Walking through a nanobody interface with a HAD family hydrolase

The starting design was a nanobody that sat against a mostly helical surface of its target, a HAD family hydrolase from Chloroflexota, touching it with all three CDR loops. All structures and outcomes here were computed by a predictive model, not measured, and real binding may differ.

Target sequence: MNSEHLKELKGILFDMDGVLLDSFFAWLGLVNQTASNFGYNPIPESVFRQAYGQSTQEDVQVFFPGQKVETIDAFYENHFFDHKEGIEIFKDTKEVFTKLESLNYQIAVVTNTANNLAKGILSYAELYPKILIGGDDVVNGKPEPDMLFLACERLSLTPSEVLMIGDSKFDKKAAEKAGIYFIGINGINSEKTINSLNELMALI

Starting nanobody: QVQLQESGGGLVQPGGSLRLSCAASGTEDMSDYMGWYRQAPGKERELVASIIGDDYPSYAESVEGRFTISRDNVKNTLYLQMNSLKPEDTAMYYCRDKEDGSWGQGTQVTVSS

Predicted complex (target, then binder):
């Protein structure tokens, strides 16, 4: 990431969970409510921390074997906001989105969360990105690059013209496979990191 | 960067057993979230078993009760014990670090009479 590439940057891809808002405890509550409702074992925090950010299909494979993905997606959508006290909306998220739009950056949100639920979570955070790619919009979610390529297509941008902001190894690997520059947030080990979205504005 | 090397595949008759190993290197400790996948000719790669930490395994329905995933954190090695093998278990088997998405090279398992 040199100054020549920075001048070519036209779009920013954001992960949702852990990047635009902190939803870890909301998800932990929801997956345990789901486990209880469908008769599965409780999911310890330390176990879920390793799975946080994966798709519903992966949750079914690991936590709810035998269930249909659409059944679990529906339960998630119907019950996520039972756990809203576990959501922390970062103070600077809306301001940074507004600033980026005023500078004519194109923004997409790319998340392993299913599209309909992700839309609801973003609306709760007062965020309305024009491009949202959810886990059910692609065959393979992160760490595969599929949704990053789809985001680029929808933005009419090449991978070299976009930047990915993520908080997980899933995000980092997806960006590497897509040939997209990656900035890590909130402690993810990467070549370039930030501690808040406001710090992004100083880099671009 | 984690490097993964599978071993233990081979040719076995129906009803037989194999134990696959996956040695992790390039890291001090193997990741807590690991999995075994398989890919039969002409099919997509599918999850067979996963493990989080030492004690949270999960299995695809097609292998439940026949396969056992385990890990040895001292040897930095992931295992898949495969019992009561069937011809439909024939595939290339891959180890995966599910924290960073790294794949091993694969080891062939062939179940044939």
């Amino acid at each position: 990431m040199n100054s020549e590439h920075l001048k070519e940057l036209k779009g920013i891809l954001f992960d949702m969970d852990g990047v635009l808002l902190d939803s870890f405890f909301a998800w932990l509550g929801l997956v345990n409510q789901t486990a209880s409702n469908f008769g599965y074992n409780p999911i310890p925090e330390s176990v879920f921390r390793q799975a946080y950010g994966q798709s519903t299909q992966e949750d079914v494979q690991v936590f709810f074997p035998g269930q249909k993905v659409e059944t679990i997606d529906a339960f998630y959508e119907n019950h996520f906001f039972d756990h809203k006290e576990g959501i922390e909306i970062f103070k600077d998220t809306k301001e940074v989105f507004t600033k980026l739009e005023s500078l004519n950056y194109q923004i997409a949100v790319v998340t392993n969360t299913a599209n309909n639920l992700a839309k609801g979570i973003l609306s709760y955070a007062e965020l309305y990105p024009k491009i949202l790619i959810g886990g059910d919009d692609v065959v393979n979610g992160k760490p595969e690059p599929d949704m990053l390529f789809l985001a680029c297509e929808r933005l009419s941008l090449t991978p070299s013209e976009v930047l990915m902001i993520g908080d997980s190894k899933f995000d980092k690997k997806a960006a590497e496979k897509a040939g997209i520059y990656f900035i890590g947030i909130n402690g993810i080990n990467s070549e370039k990191t930030i501690n808040s979205l406001n710090e992004l504005m100083a880099l671009i | 960067q984690v490097q993964l090397q599978e071993s233990g595949g081979g040719l076995v008759q129906p009803g037989g057993s194999l134990r696959l190993s996956c040695a992790a290197s390039g890291t001090e400790d193997m990741s807590d979230y690991m999995g075994w996948y398989r890919q039969a000719p002409g099919k997509e790669r599918e999850l067979v078993a996963s493990i989080i930490g030492d004690d949270y395994p999960s299995y695809a329905e097609s292998v439940e009760g026949r396969f056992t995933i385990s890990r040895d954190n001292v040897k930095n090695t992931l295992y898949l014990q495969m019992n009561s093998l069937k011809p439909e278990d024939t595939a290339m088997y891959y180890c995966r670090d599910k924290e960073d998405g790294s794949w091993g090279q694969g080891t062939q398992v062939t179940v044939s009479s």

Residues are numbered sequentially along each chain, not by an antibody scheme. In CDR1, D32 and Y33 lay against target Q50, with Y33 reaching further across the surface. In CDR2, I52 met target V47 and Q50, Y56 met target V47 and F63, and S58 met target V62. Framework L47 rested on target Q61. In CDR3, R96 and E99 formed salt bridges with target E144 and K169, respectively.

Step 1 made three swaps in the nanobody: Y to L at position 33, Y to F at position 56 and E to V at position 99. Y33 had touched target Q50, A51 and V62 and hydrogen-bonded to Q54, while Y56 and E99 made the contacts just described. The result was a better predicted binder, and all three swaps were kept. L33 now met target Q50 and F170, F56 added target P44, and V99 lay against target K169 and F170. Binder D100 also gained a salt bridge to target K173 and a backbone hydrogen bond to K177. Less polar side chains may have suited these partly hydrophobic surfaces, though no single swap can be credited.

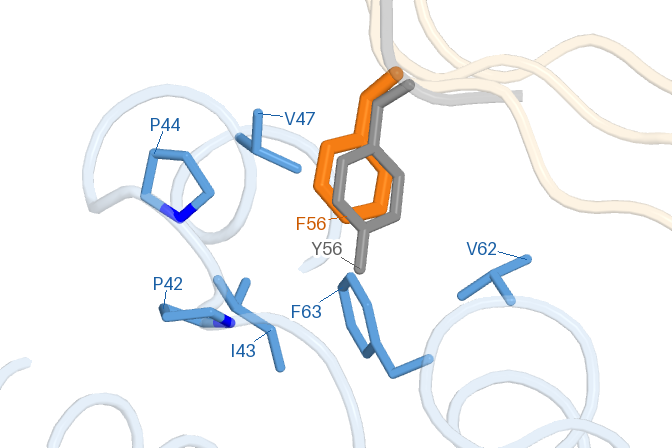
Y to F at position 56, with the old side chain gray, the new one orange, and target residues including P44, V47 and F63 blue. Each close-up shows one of several predicted models, with close polar atoms joined by dashes; a bond that most other predictions lack is treated as absent in the text.

Step 2 swapped F to M at position 56 and K to H at position 98. F56 had covered target P44, V47 and F63, and K98 had formed a salt bridge with target E58. This variant was far inferior by the score and was dropped. It could not be placed reliably on the target, perhaps because it lost both an aromatic ring and a dependable positive charge.

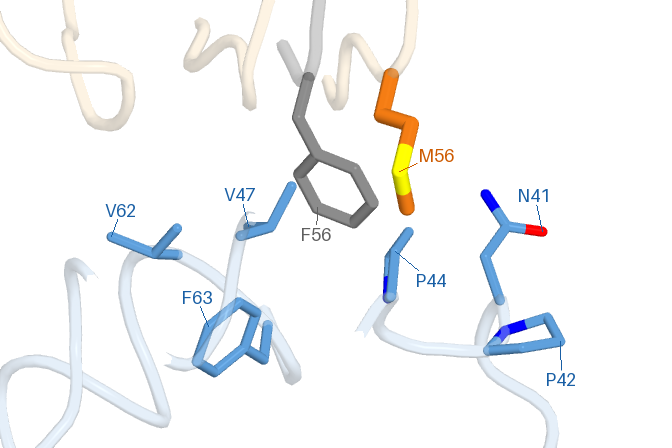
F to M at position 56, beside target P44, V47 and F63.

Step 3 tried L to Y at position 33 and V to L at position 99. L33 had touched target Q50 and F170, and V99 target K169 and F170. A much poorer predicted binder resulted, with no trustworthy pose. Both replacements were larger, so crowding near target F170 is plausible, although the starting design had accommodated Y33.

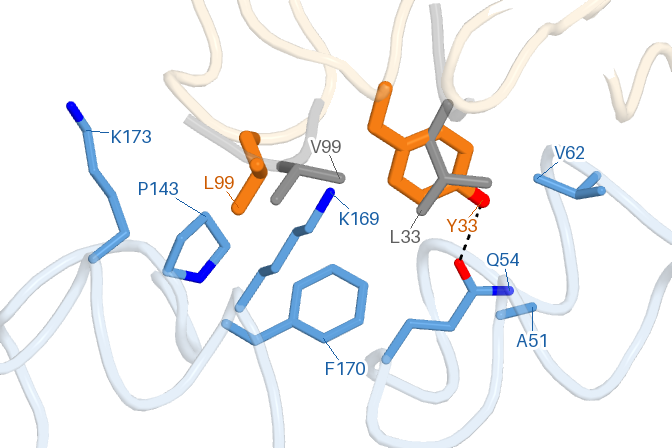
L to Y at position 33 and V to L at position 99, with target A51, Q54, K169 and F170.

In step 4, the swaps were S to V at position 58 and Y to W at position 59. S58 had hydrogen-bonded to the backbone of target Q61 and V62, while Y59 only grazed target P65. By the score, the variant was inferior to the best design so far. V58 still touched target V62, but W59 found no lasting contact. Valine has no hydroxyl, so the lost hydrogen bonds were a likely cost.

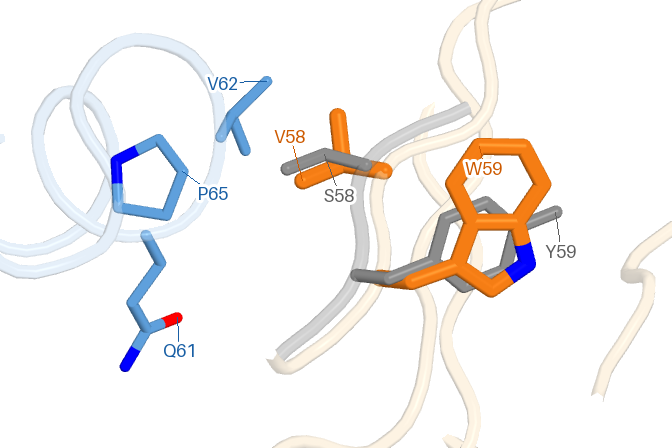
S to V at position 58 and Y to W at position 59, near target Q61, V62 and P65.

Step 5 swapped S to T at position 58 and K to R at position 98, replacing the same backbone-binding serine and the lysine paired with target E58. This design was superior by the score, and both swaps were carried forward. T58 kept the hydrogen bond to the target's V62 backbone and nestled against V62 and P65, while R98 hydrogen-bonded to target Q54. Threonine adds a methyl group while retaining the hydroxyl, and arginine offers more hydrogen-bond donors than lysine. Either could have helped.

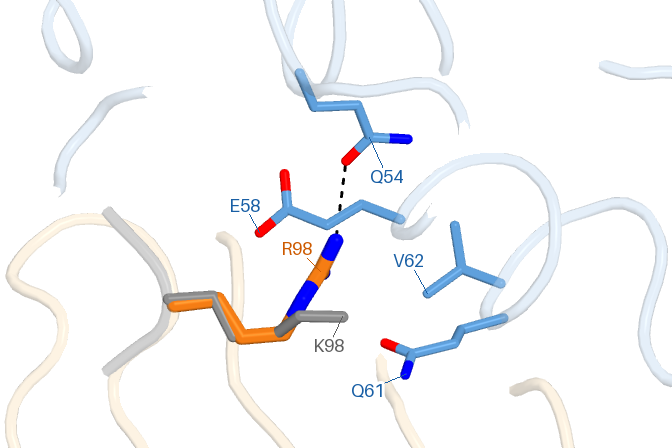
K to R at position 98, with target Q54, E58, Q61 and V62.

Step 6 changed D to W at position 100. The aspartate had held a salt bridge with target K173 and a backbone hydrogen bond to target K177. The swap gave a much poorer predicted binder. W100 still leaned on target K173, but both polar links were gone. Their loss apparently outweighed a new hydrogen bond from binder Q1 to target K173 and a salt bridge from binder R96 to target E144.

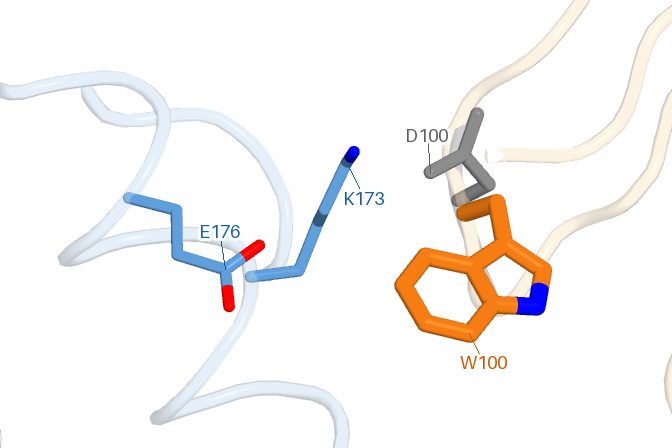
D to W at position 100, beside target K173 and E176.

Step 7 swapped P to I at position 57, where the proline had made no consistent contact with the target. The variant was a better predicted binder and became the best design so far. I57 made no consistent contact either, so the contacts do not explain the gain. Proline restricts the backbone, and removing it may have let CDR2 settle differently.

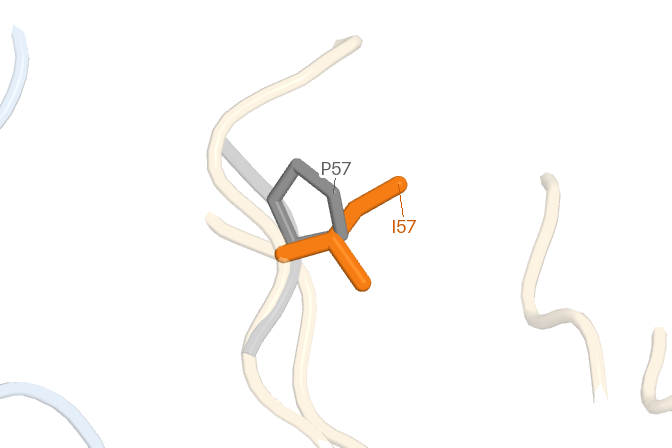
P to I at position 57, with no target residue near enough to draw.

Step 8 combined S to G at position 50 with R to E at position 98. Binder S50 had just brushed target V62, while R98 by now engaged both target Q54 and E58. The score ranked this design far inferior. G50 had no stable contact, and E98 put a negative charge near target E58. Repulsion in place of a salt bridge probably hurt, despite new contacts from binder L33, Y37 and F56 to target A51, Q61 and I43, respectively.

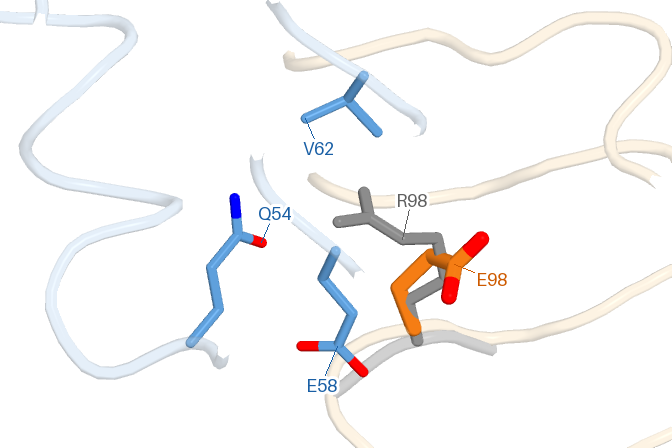
R to E at position 98, with target Q54, E58 and V62.

Step 9 introduced I to S at position 52, F to M at position 56 and G to W at position 101. I52 and F56 had shared the hydrophobic patch around target V47 and F63, and G101 had skimmed target P143, E144 and K177. The outcome was a far poorer predicted binder whose placement was uncertain. Thinner coverage of the patch or added bulk at position 101 could have been responsible.

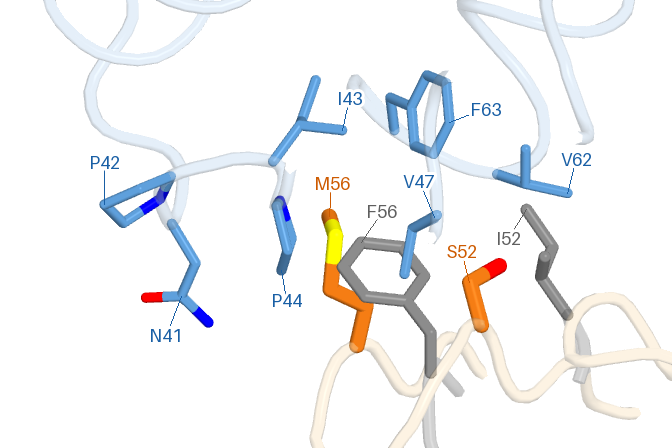
I to S at position 52 and F to M at position 56, near target P44, V47 and F63.

Step 10 swapped D to W at position 100 again, now with I57 present. D100 had still been linked to target K173 and K177. The variant proved far inferior by the score. W100 merely rested on target K173, and binder R96 and R98 lost their salt bridges to target E58. R96 paired with target E144 instead and V99 touched target F170, which suggests that the swap shifted CDR3 more widely.

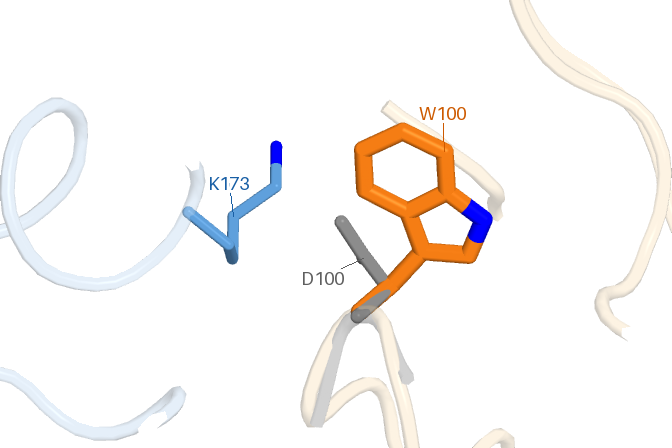
D to W at position 100, next to target K173.

In step 11, S to T at position 50 accompanied T to S at position 58. S50 had lightly touched target V62, and T58 had contacted target V62 and P65. Together they made a poorer predicted binder. T50 and I52 now pressed on target V62, and binder Y37 hydrogen-bonded to target Q61. S58 kept its backbone hydrogen bond but lost target P65, hinting that threonine's methyl group mattered there.

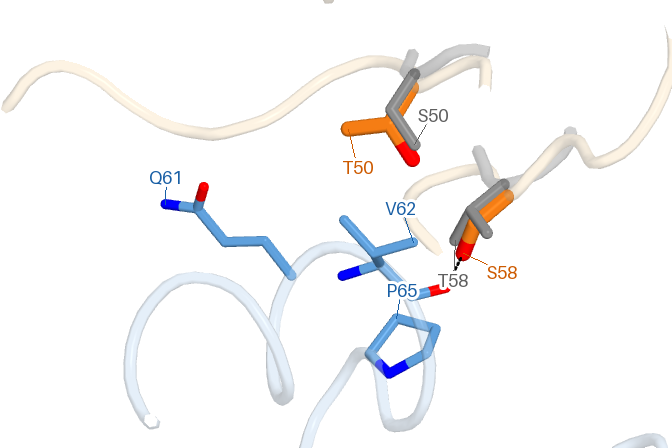
S to T at position 50 and T to S at position 58, with target Q61, V62 and P65.

Step 12 swapped L to H at position 33 and F to G at position 56. L33 had rested on target Q50, and F56 on target P44, V47 and F63. By the score this was far inferior, and no reliable pose emerged. Glycine leaves no side chain to cover the hydrophobic patch, a likely cause, though the more polar histidine may have contributed.

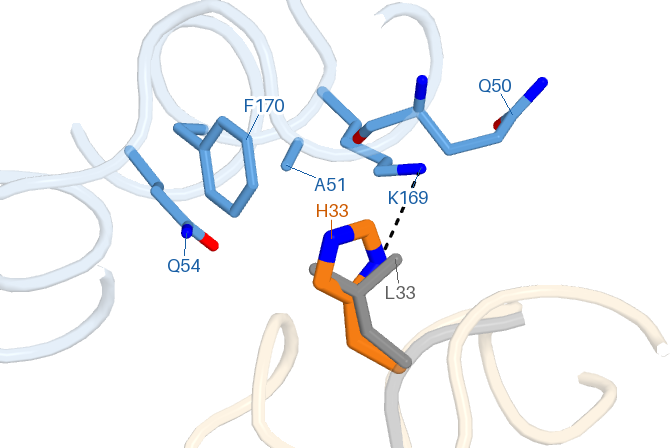
L to H at position 33, near target Q50, A51, Q54 and F170.

Step 13 changed D to Y at position 32, where the aspartate had lain against target Q50. This was a poorer predicted binder than the best design so far. Y32 touched the same glutamine and gained no new partner, so the contacts leave the decline unexplained.

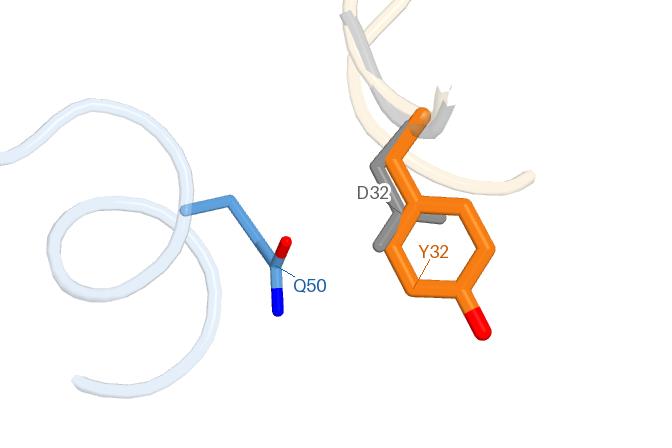
D to Y at position 32, beside target Q50.

Step 14 swapped F to I at position 56, replacing the ring that sat on target P44, V47 and F63. The design was a much poorer predicted binder and could not be positioned with confidence. Since isoleucine is also hydrophobic, this lone swap suggests that the patch needed the reach and flat face of an aromatic ring.

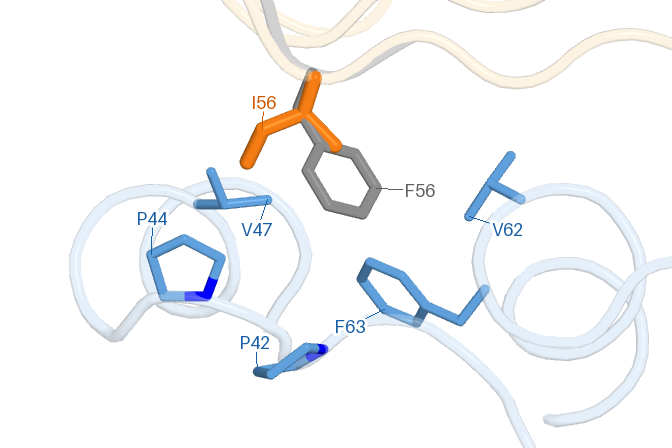
F to I at position 56, overlaid on the earlier design's pose, with target P44, V47 and F63.

Step 15 paired D to H at position 32 with D to L at position 100. D32 had touched target Q50, and D100 had bonded to target K173 and K177. The pair was far inferior by the score. H32 still met target Q50, and L33 added target A51. L100 touched target K173 without either polar link, and binder R96 and R98 lost their salt bridges to target E58. The resemblance to the tryptophan variants points to the missing aspartate at position 100.

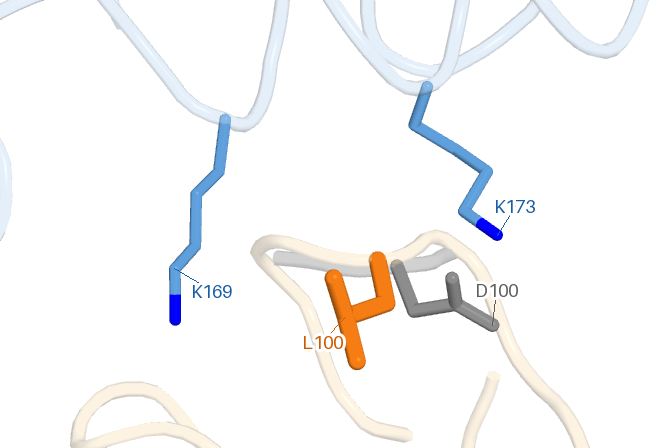
D to L at position 100, with target K169 and K173.

Step 16 swapped L to A at position 33 and G to K at position 101. L33 had met target Q50, and G101 had made only glancing contact with target P143, E144 and K177. A far poorer predicted binder followed, without a dependable pose. Alanine may have been too short to pack well, or lysine too large and too positive near target K177.

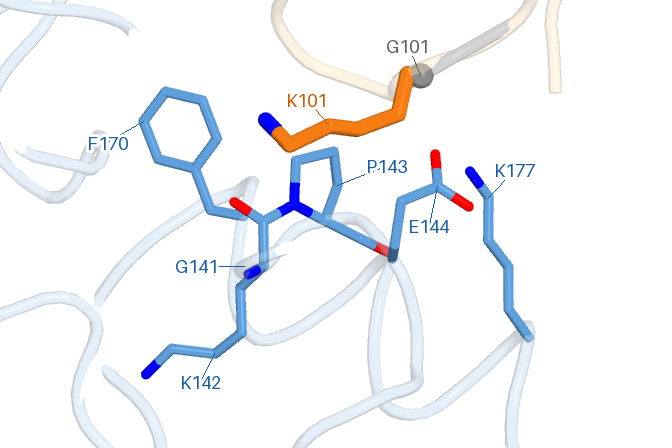
G to K at position 101, overlaid on the earlier design's pose, with target P143, E144 and K177.

The best design overall came from step 7 and carried L33, F56, I57, T58, R98 and V99. It was a far better predicted binder than the start, with a confidently modelled interface.

Final nanobody: QVQLQESGGGLVQPGGSLRLSCAASGTEDMSDLMGWYRQAPGKERELVASIIGDDFITYAESVEGRFTISRDNVKNTLYLQMNSLKPEDTAMYYCRDRVDGSWGQGTQVTVSS

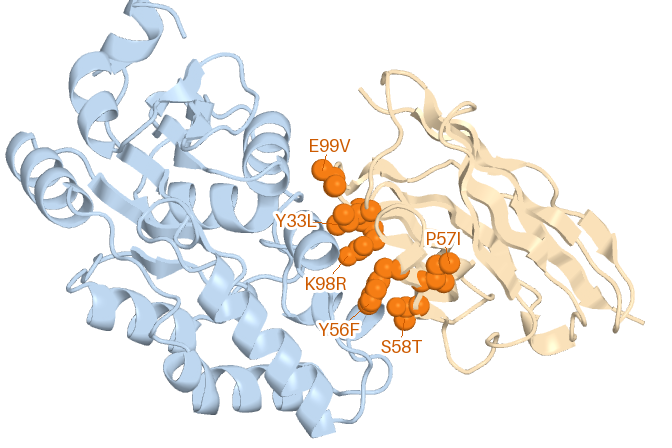
The whole final complex, with the target pale blue, the binder pale orange, and side chains that differ from the start as orange spheres.

Against this target, the predictions favored hydrophobic packing from CDR2 and complementary charges from CDR3. In CDR2, that meant phenylalanine at position 56 on target P44, V47 and F63, supported by I52, with isoleucine rather than proline at position 57 and threonine at position 58 bonding to the target's V62 backbone. In CDR3, it meant arginines at positions 96 and 98 facing target E58, valine at position 99 against target K169, and aspartate at position 100 paired with target K173. In CDR1, D32 and L33 lay on target Q50. The predictions argued most directly against a nonaromatic residue at position 56, a bulky hydrophobic one at position 100 and tyrosine at position 32. On evidence from combined swaps only, they also disfavored a negative charge at position 98, losing the hydroxyl at position 58, replacing L33 and putting a large side chain at position 101.